# Side-chain preferences at a nanobody–antitoxin interface

A tryptophan borne on a helix is the most distinctive residue of the site studied here, which combines hydrophobic side chains with acidic ones. The target was an antitoxin Xre/MbcA/ParS-like toxin-binding domain-containing protein from Rhodococcus, and the binder was a 125-residue nanobody. All structures, and whether binding rose or fell, were computed predictions that no measurement confirmed.

Target sequence: MVDTIGTAGDDRGMSTAEKDFEVMAHRLVEASGAPDERDLAYARAGLDGIVNGLKARRAWSEHVGDILTPSEALAVAGWTRAALSKAVREHRVLRLTGGNGKYGYAAAGFTDVRPAKPILGIQQVLRVWADVDPQGWSTVAWLAAEQPELGGRTPRRALLDGDVPVVARAARAAASRLAA

Starting nanobody: EVQLVESGGRLVRTGGSLRLSCAASGYISGNLRSGWFRQAPGKEREVVAAITWVFGVTWYADSVKGRFTISRDNAKNTVYLQMNSLKPEDTAVYYCARSSNIFFDYSDPSSIDYWGQGTQVTVSS

Folding the sequences together gives this model.
């Protein structure tokens, strides 16, 4: 385990998320007024907690596979922006929503061939989960996790095998448990 | 503690080919994306190509599509850029990049967690 190098994180290396953290850190300092050593220790611990949470989210994303940018999704599918937007509305692709309002697209929802297409049958899964998981993260985690009711396969694997009705039933059961 | 080391930049003639390599010298937790950016004199740094870590989904800027190919060797923690049919307008410093940002933004270089030092590519007439 190696911490990310405390960076040459000059103006060129700062992500949108890092800019948001910088604003939050500034607000914390302002709220403390004339901060003493204990105030600074408190602020540092808070920032460390945020950093650790981001690392955990990144590790979690590695378990669920690649998350595509909008541009990457358009490129692999050979779609226009309008076609991608329509596919989201019709529950044919799994869009993930992050903090700051940015979108990502689960590569796990597409076939491996190029141009990539939504996996056959995925619409039946995504429709069931849309109301209980509007941000998409529980849905993508479920698609990637081995399920006993699918013989140990992931729902993604089972869809690729053509077992759409079985996966749709499993999706309804899982969504009901999430909503309870 | 991650260091990205590019190699392969040099002077080549128009129409020539060149292969860039980028090796990471440390462990990257949560690596989601690797890419190549370039910066010509007086221009802003722009993305050239990117590849995702798990499924190897590639993306290319329109200006290089069909001529450049990005690839990776996960076992060697190395990313490559094969550049064919080179043009004078490809002249730039090429930077290797790695990102663990889930919501990466190609239009904002601050989405990148790690940058290499750059390698000069010069394409002569």
């Amino acid at each position: 385990m190696v911490d990310t190098i405390g960076t040459a994180g000059d103006d060129r290396g700062m992500s949108t998320a890092e800019k948001d953290f910088e604003v939050m850190a500034h607000r914390l300092v302002e709220a403390s007024g004339a901060p003493d050593e204990r105030d600074l220790a408190y602020a540092r611990a808070g920032l460390d907690g945020i950093v650790n949470g981001l690392k955990a989210r990144r590790a979690w994303s590695e378990h669920v596979g690649d998350i595509l940018t909008p541009s990457e999704a358009l490129a692999v599918a050979g779609w226009t922006r309008a076609a991608l937007s329509k596919a989201v509305r019709e529950h044919r692709v799994l869009r993930l929503t992050g903090g700051n309002g940015k979108y990502g697209y689960a590569a796990a929802g597409f076939t491996d061939v190029r141009p990539a297409k939504p996996i056959l049958g995925i619409q039946q899964v995504l429709r069931v989960w849309a109301d209980v998981d509007p941000q998409g993260w529980s849905t993508v985690a479920w698609l990637a996790a081995e399920q006993p009711e699918l013989g140990g396969r992931t729902p993604r694997r089972a869809l690729l095998d053509g077992d759409v009705p079985v996966v749709a039933r499993a999706a309804r059961a899982a969504a009901s448990r999430l909503a309870a | 503690e991650v260091q990205l080391v590019e190699s392969g930049g040099r002077l080549v003639r128009t129409g020539g080919s060149l292969r860039l390599s980028c090796a990471a010298s440390g462990y990257i937790s949560g690596n989601l994306r690797s890419g190549w950016f370039r910066q010509a004199p007086g221009k802003e740094r722009e993305v050239v190509a990117a590849i995702t870590w798990v499924f190897g989904v590639t993306w290319y800027a329109d200006s290089v599509k069909g001529r450049f190919t990005i690839s990776r060797d996960n076992a060697k923690n190395t990313v490559y850029l094969q550049m064919n049919s080179l043009k004078p307008e490809d002249t730039a410093v090429y930077y290797c990049a790695r990102s663990s940002n889930i919501f990466f933004d190609y239009s904002d270089p601050s989405s990148i967690d790690y940058w290499g030092q750059g390698t000069q590519v010069t394409v002569s007439s």

Numbering is sequential along each chain and follows no antibody scheme; residues belong to the nanobody unless assigned to the target. All three binding loops (CDRs) were engaged at the start. Arg33 of CDR1 paired with target Glu72, CDR2 lay along target Asp66, and Ile102 and Phe103 of CDR3 rested against target Trp137. Each step was made from, and compared with, the parent sequence, meaning the best design up to that point.

## The loops around target Asp66 and Glu62

The first step put isoleucine in place of Asn31 (CDR1), alanine in place of Val54 and tyrosine in place of Phe55 (CDR2), and leucine in place of Pro109 (CDR3). The result was a predicted gain, and all four were carried forward. Positions 54 and 55 kept their backbone hydrogen bonds to target Asp66 and now met target Gly65, while the shifted pose drew Ile102 away from target Arg57 and Ser61. Ile31 only grazed the target and Leu109 made no stable contact, but no single contribution could be isolated.

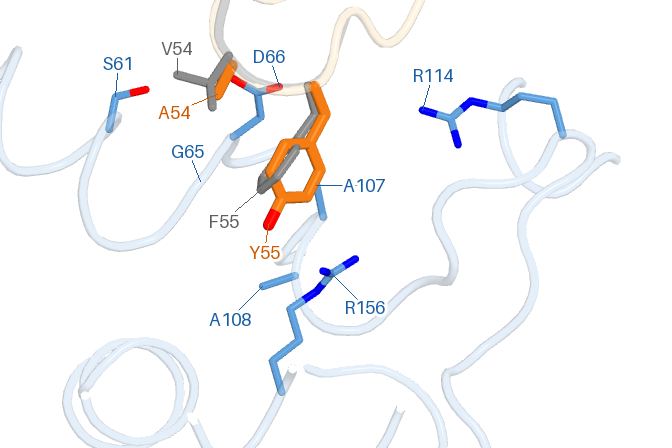
Tyrosine in place of Phe55 and alanine in place of Val54, with old side chains gray, new ones orange and target residues, including Gly65, Asp66 and Ala107, blue. Here and below, any dashes link polar atoms that lie close in one sampled model; some don't hold up in repeat predictions, and the text doesn't count them.

With arginine in place of Trp53 (CDR2), glutamine in place of Ser100 and leucine in place of Ile102 (both CDR3), predicted affinity was higher, and this became the parent sequence. Where tryptophan had only brushed the surface, Arg53 formed a salt bridge with target Asp66. Leu102 lay against target Arg57, Ser61, Ile67 and Trp137, and in the adjusted pose Ser29 hydrogen-bonded to target Glu62. Together these may have outweighed the hydrogen bonds lost, including those from Ser100 to target Arg57.

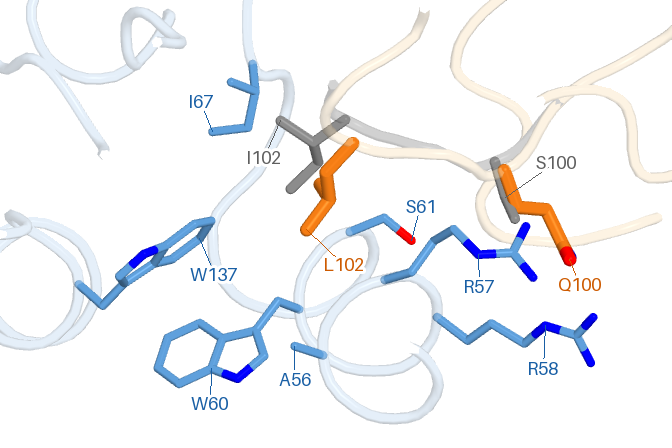
Leucine in place of Ile102 and glutamine in place of Ser100, with target Arg57, Ser61, Ile67 and Trp137.

Valine in place of Ser29, in CDR1, was predicted to impair binding and was not kept. Valine reached target Leu54 and Lys55 but lacked the hydroxyl to bond with target Glu62. As the pose moved, Arg53 lost its salt bridge and approached the like charge of target Arg58, probably a poor exchange for the new packing.

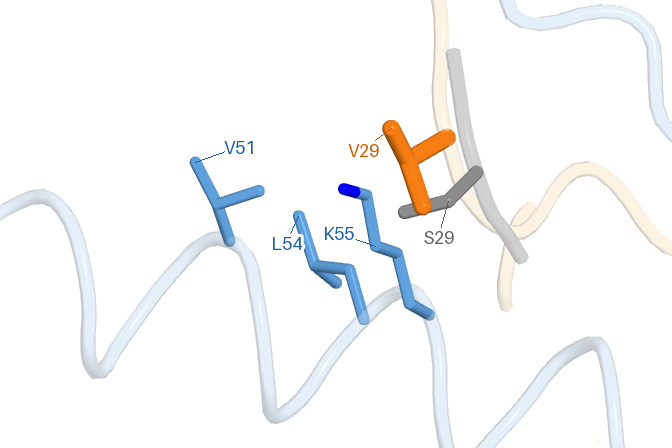
Valine in place of Ser29, with target Val51, Leu54 and Lys55.

## CDR3 and the patch around target Trp137

The next step combined threonine in place of Arg53 and leucine in place of Val57 (CDR2) with valine in place of Leu102 and tyrosine in place of Phe103 (CDR3). A large predicted loss followed. In the parent sequence, these positions supplied the salt bridge to target Asp66 and packing against target Glu72 and Trp137. The variant could not be placed reliably, so its contacts offered no explanation.

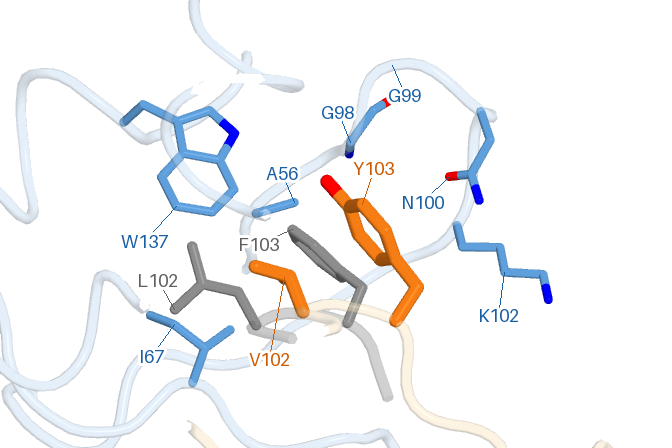
Tyrosine in place of Phe103 and valine in place of Leu102, with target Ile67, Gly98, Lys102 and Trp137.

Isoleucine in place of Leu102, a reversion made alone, lowered predicted affinity. Isoleucine still touched target Ser61 and Ile67 but no longer target Arg57 or Trp137, and the pose shifted at the expense of the Arg53 salt bridge. Because the residues are isomers, shape was the likely cause: leucine branches farther from the backbone and may fit this patch more easily. Leucine was retained.

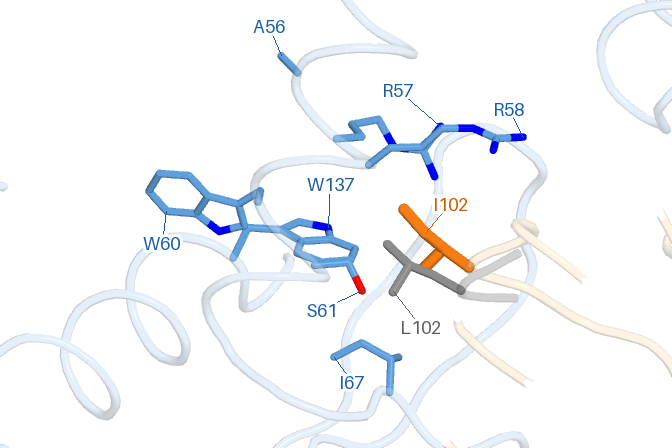
Isoleucine in place of Leu102, with target Arg57, Ser61, Ile67 and Trp137.

Alanine in place of Gly30, valine in place of Leu32 and lysine in place of Arg33 (all CDR1), together with phenylalanine in place of Leu102, gave a predicted loss. Val32 and Lys33 preserved their predecessors' contacts, and Ala30 scarcely reached the target. Phe102 met target Trp60 but left target Arg57 and Trp137, and the Arg53 salt bridge again disappeared. This resembled the isoleucine result, although any of the substitutions could have contributed.

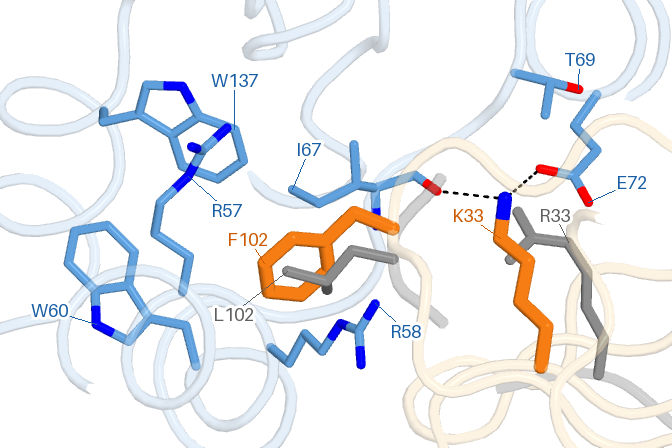
Phenylalanine in place of Leu102 and lysine in place of Arg33, with target Trp60, Ile67, Glu72 and Trp137.

## The target segment from Ser61 to Glu72

Glycine in place of Arg33 was predicted to impair binding severely. Arginine had formed a salt bridge with target Glu72 and a hydrogen bond to the backbone of target Ile67. Glycine has no side chain to do either, and the absence of a dependable pose suggested that an anchor had been removed.

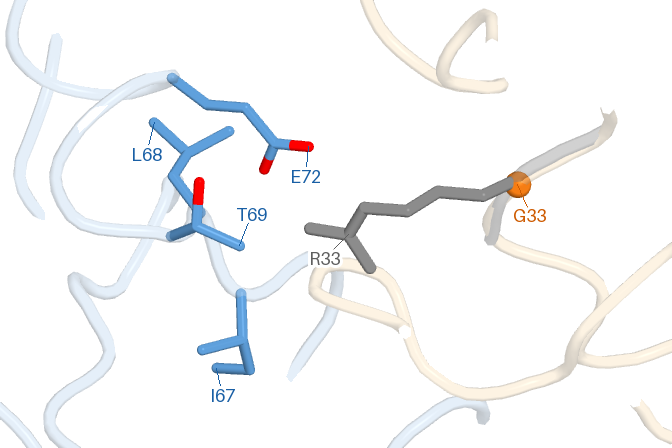
Glycine in place of Arg33, laid onto the earlier pose, with target Ile67, Leu68, Thr69 and Glu72.

With arginine in place of Ala54, in CDR2, predicted affinity was much lower. The backbone hydrogen bond to target Asp66 survived, but the packing against that residue was lost, as was the salt bridge from neighbouring Arg53. A nearby acid thus did not guarantee a benefit from positive charge, perhaps because the long side chain lacked room.

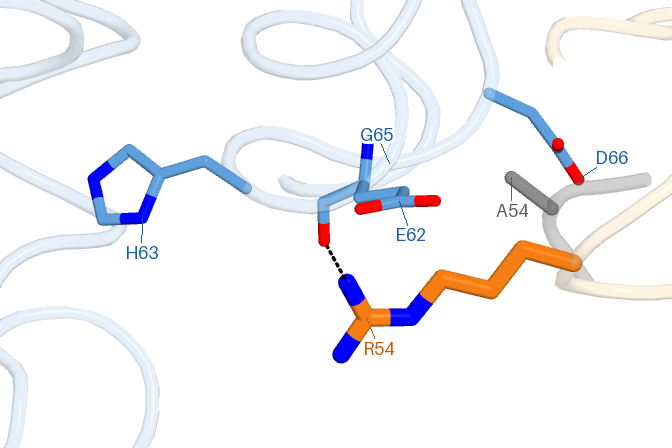
Arginine in place of Ala54, with target Glu62, His63, Gly65 and Asp66.

Arginine in place of Leu32, in CDR1, produced a predicted gain and entered the parent sequence. Leucine had simply rested on target Ser61, whereas arginine hydrogen-bonded to that side chain and to the backbone of target Ser61 and Gly65. Its guanidinium group can donate hydrogen bonds in several directions, which plausibly suited this polar stretch. Leu102 also gained contact with target Val64, although Ala54 lost its backbone hydrogen bond and Phe103 its contact with target Lys102.

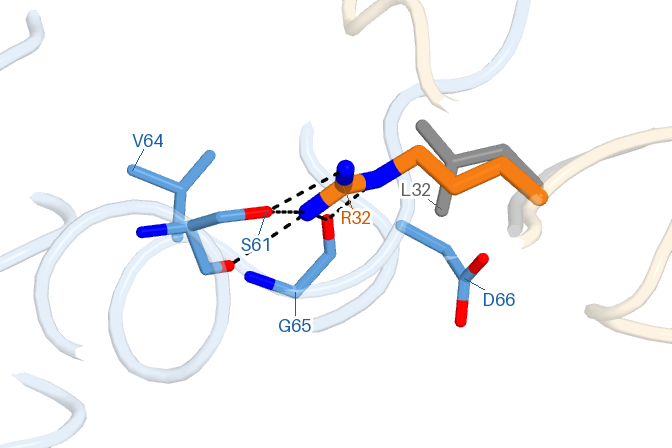
Arginine in place of Leu32, with target Ser61, Val64, Gly65 and Asp66.

## The surroundings of Tyr55

Phenylalanine in place of both Arg53 and Tyr55, with arginine in place of Tyr106 (CDR3), caused a large predicted loss. The replaced side chains had made polar contacts with target Asp66, the backbone of target Thr111 and target Glu72, respectively. Phenylalanine can supply neither a salt bridge nor a hydroxyl, but without a trustworthy model of the complex the loss could not be apportioned.

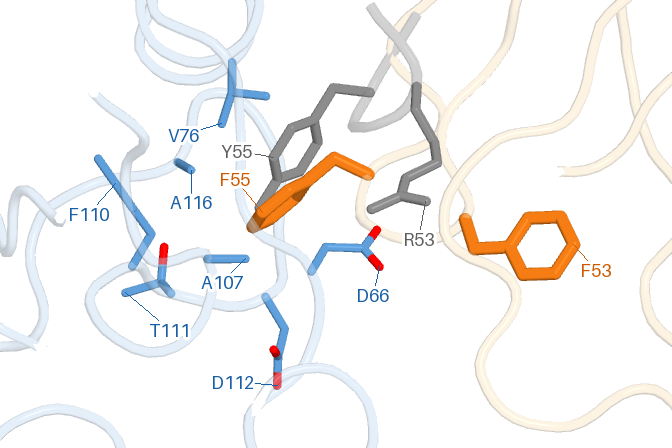
Phenylalanine in place of Tyr55 and of Arg53, with target Asp66, Val76, Thr111 and Asp112.

Leucine in place of Arg32, phenylalanine in place of Tyr55 and isoleucine in place of Leu102 were together predicted to impair binding. Phe55 still lay among target Leu68, Val76, Asp112, Arg114 and Ala116, but without the hydrogen bond to target Thr111. Leu32 exchanged arginine's hydrogen bonds for packing, and Ile102 traded target Val64 for target Trp60 while keeping target Trp137. The reversions at 32 and 102 were each disfavoured in single comparisons, so the value of the tyrosine hydroxyl remained uncertain.

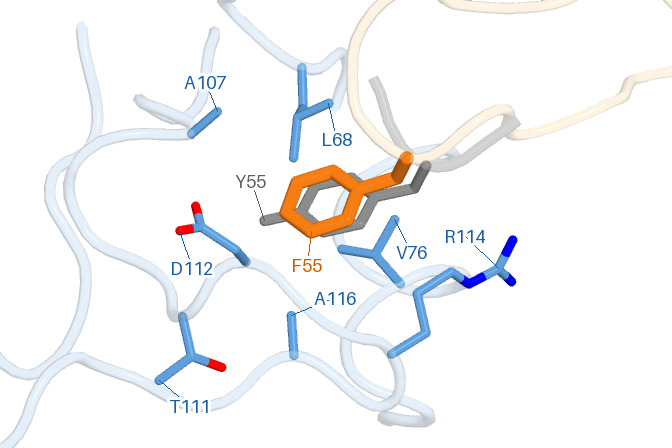
Phenylalanine in place of Tyr55, with target Leu68, Val76, Ala107 and Thr111.

Another step put lysine in place of Arg33, phenylalanine in place of Tyr55, proline in place of Leu102 and histidine in place of Tyr106. Predicted affinity was far lower. Lys33 held the salt bridge to target Glu72 but lost the backbone of target Ile67, and Phe55 lacked the bond to target Thr111. Pro102 retained only target Ile67, His106 found no lasting partner, and Asp105 lost its salt bridge to target Lys102. The cost may have accumulated across the loops, with proline possibly distorting CDR3.

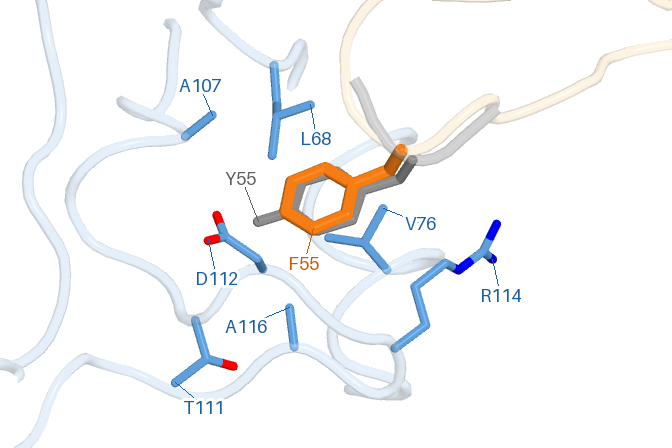
Phenylalanine in place of Tyr55, with target Thr111, Asp112, Arg114 and Ala116.

## CDR1 and the adjoining CDR2

Threonine in place of Ile28, in CDR1, left predicted affinity essentially unchanged, and the parent sequence stood. Neither residue engaged the target steadily, which probably explained the tolerance. Elsewhere, Tyr27 gained a hydrogen bond to target Glu62 while Leu102 parted from target Val64.

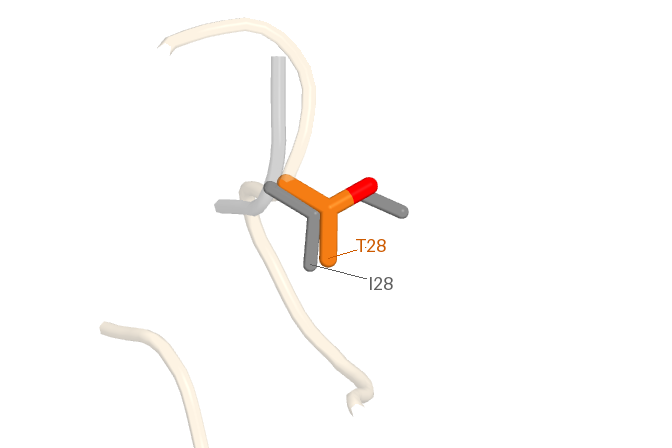
Threonine in place of Ile28, with no target residue near enough to be drawn.

Tyrosine in place of Arg33 brought a large predicted loss, and no reliable pose emerged. Tyrosine is large and can donate a hydrogen bond, but it has no positive charge to pair with target Glu72. Taken with the glycine result, this implied that bulk alone could not replace arginine.

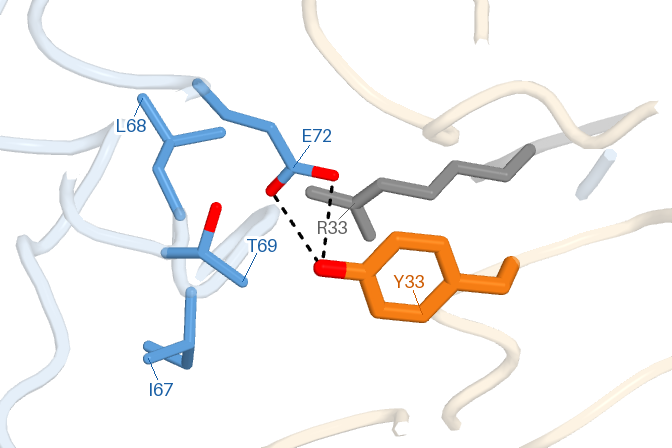
Tyrosine in place of Arg33, with target Ile67, Leu68, Thr69 and Glu72.

Methionine in place of Arg53 was predicted to impair binding. Long and flexible but uncharged, methionine made only glancing contact with target Asp66. The pose shifted, and Arg32 lost its bond to target Gly65. This single substitution supported the inference that the salt bridge helped to position the nanobody.

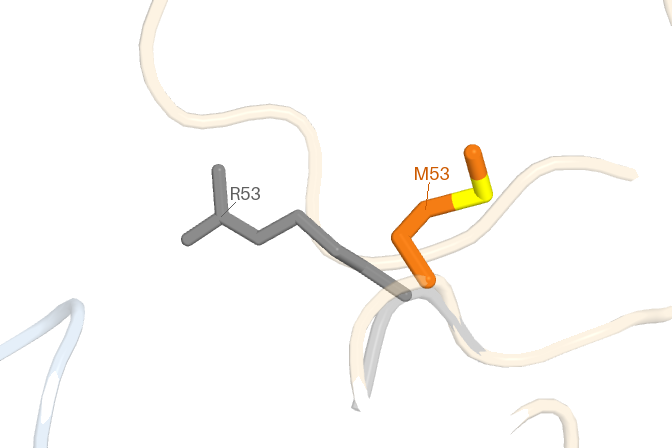
Methionine in place of Arg53, with no target residue within drawing distance.

With lysine in place of Arg32, predicted affinity was lower. Lysine kept a hydrogen bond to target Ser61 and added a salt bridge to target Glu62, but the bonds to the target backbone were gone, and Arg53 lost its salt bridge as the pose moved. Since both leucine and lysine fell short, arginine's hydrogen-bonding geometry appeared to matter beyond its charge.

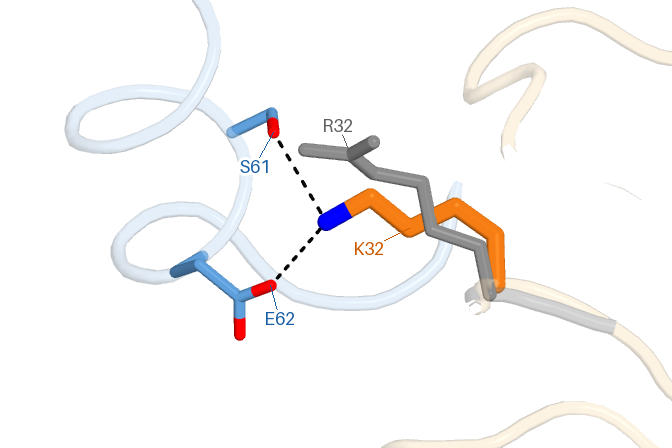
Lysine in place of Arg32, with target Ser61 and Glu62.

## The interface as a whole

The best design was the parent sequence established by arginine in place of Leu32: EVQLVESGGRLVRTGGSLRLSCAASGYISGIRRSGWFRQAPGKEREVVAAITRAYGVTWYADSVKGRFTISRDNAKNTVYLQMNSLKPEDTAVYYCARSQNLFFDYSDLSSIDYWGQGTQVTVSS

It differed from the start in carrying Ile31, Arg32, Arg53, Ala54, Tyr55, Gln100, Leu102 and Leu109. Its predicted affinity was far higher than that of the starting nanobody, and its interface was modelled with moderate confidence.

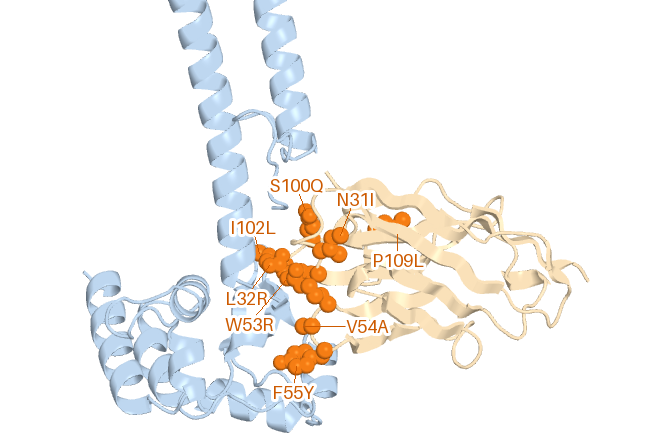
The whole final complex, with the target pale blue, the nanobody pale orange and side chains that differ from the start as orange spheres.

Against this target, the predictions favoured three arginines with distinct roles: Arg32 bonding to target Ser61 and the backbone of target Gly65, Arg33 joining target Glu72 and the backbone of target Ile67, and Arg53 pairing with target Asp66. They also favoured leucine at 102, against target Val64, Ile67 and Trp137, and small alanine over arginine at 54. Tyr55 near target Val76 and Thr111, Phe103 against target Trp137, Asp105 at target Lys102 and Tyr106 at target Glu72 added aromatic packing and polar contacts, although none was tested alone.

The predictions argued against uncharged residues at 33 or 53, lysine or leucine at 32, isoleucine at 102, arginine at 54 and valine at 29. Several predicted losses shared a shifted pose in which Thr52 moved from target Glu72 to target Asp66 and the Arg53 salt bridge was absent. The favoured binder kept that salt bridge while bonding to the target backbone and covering the patch around target Trp137.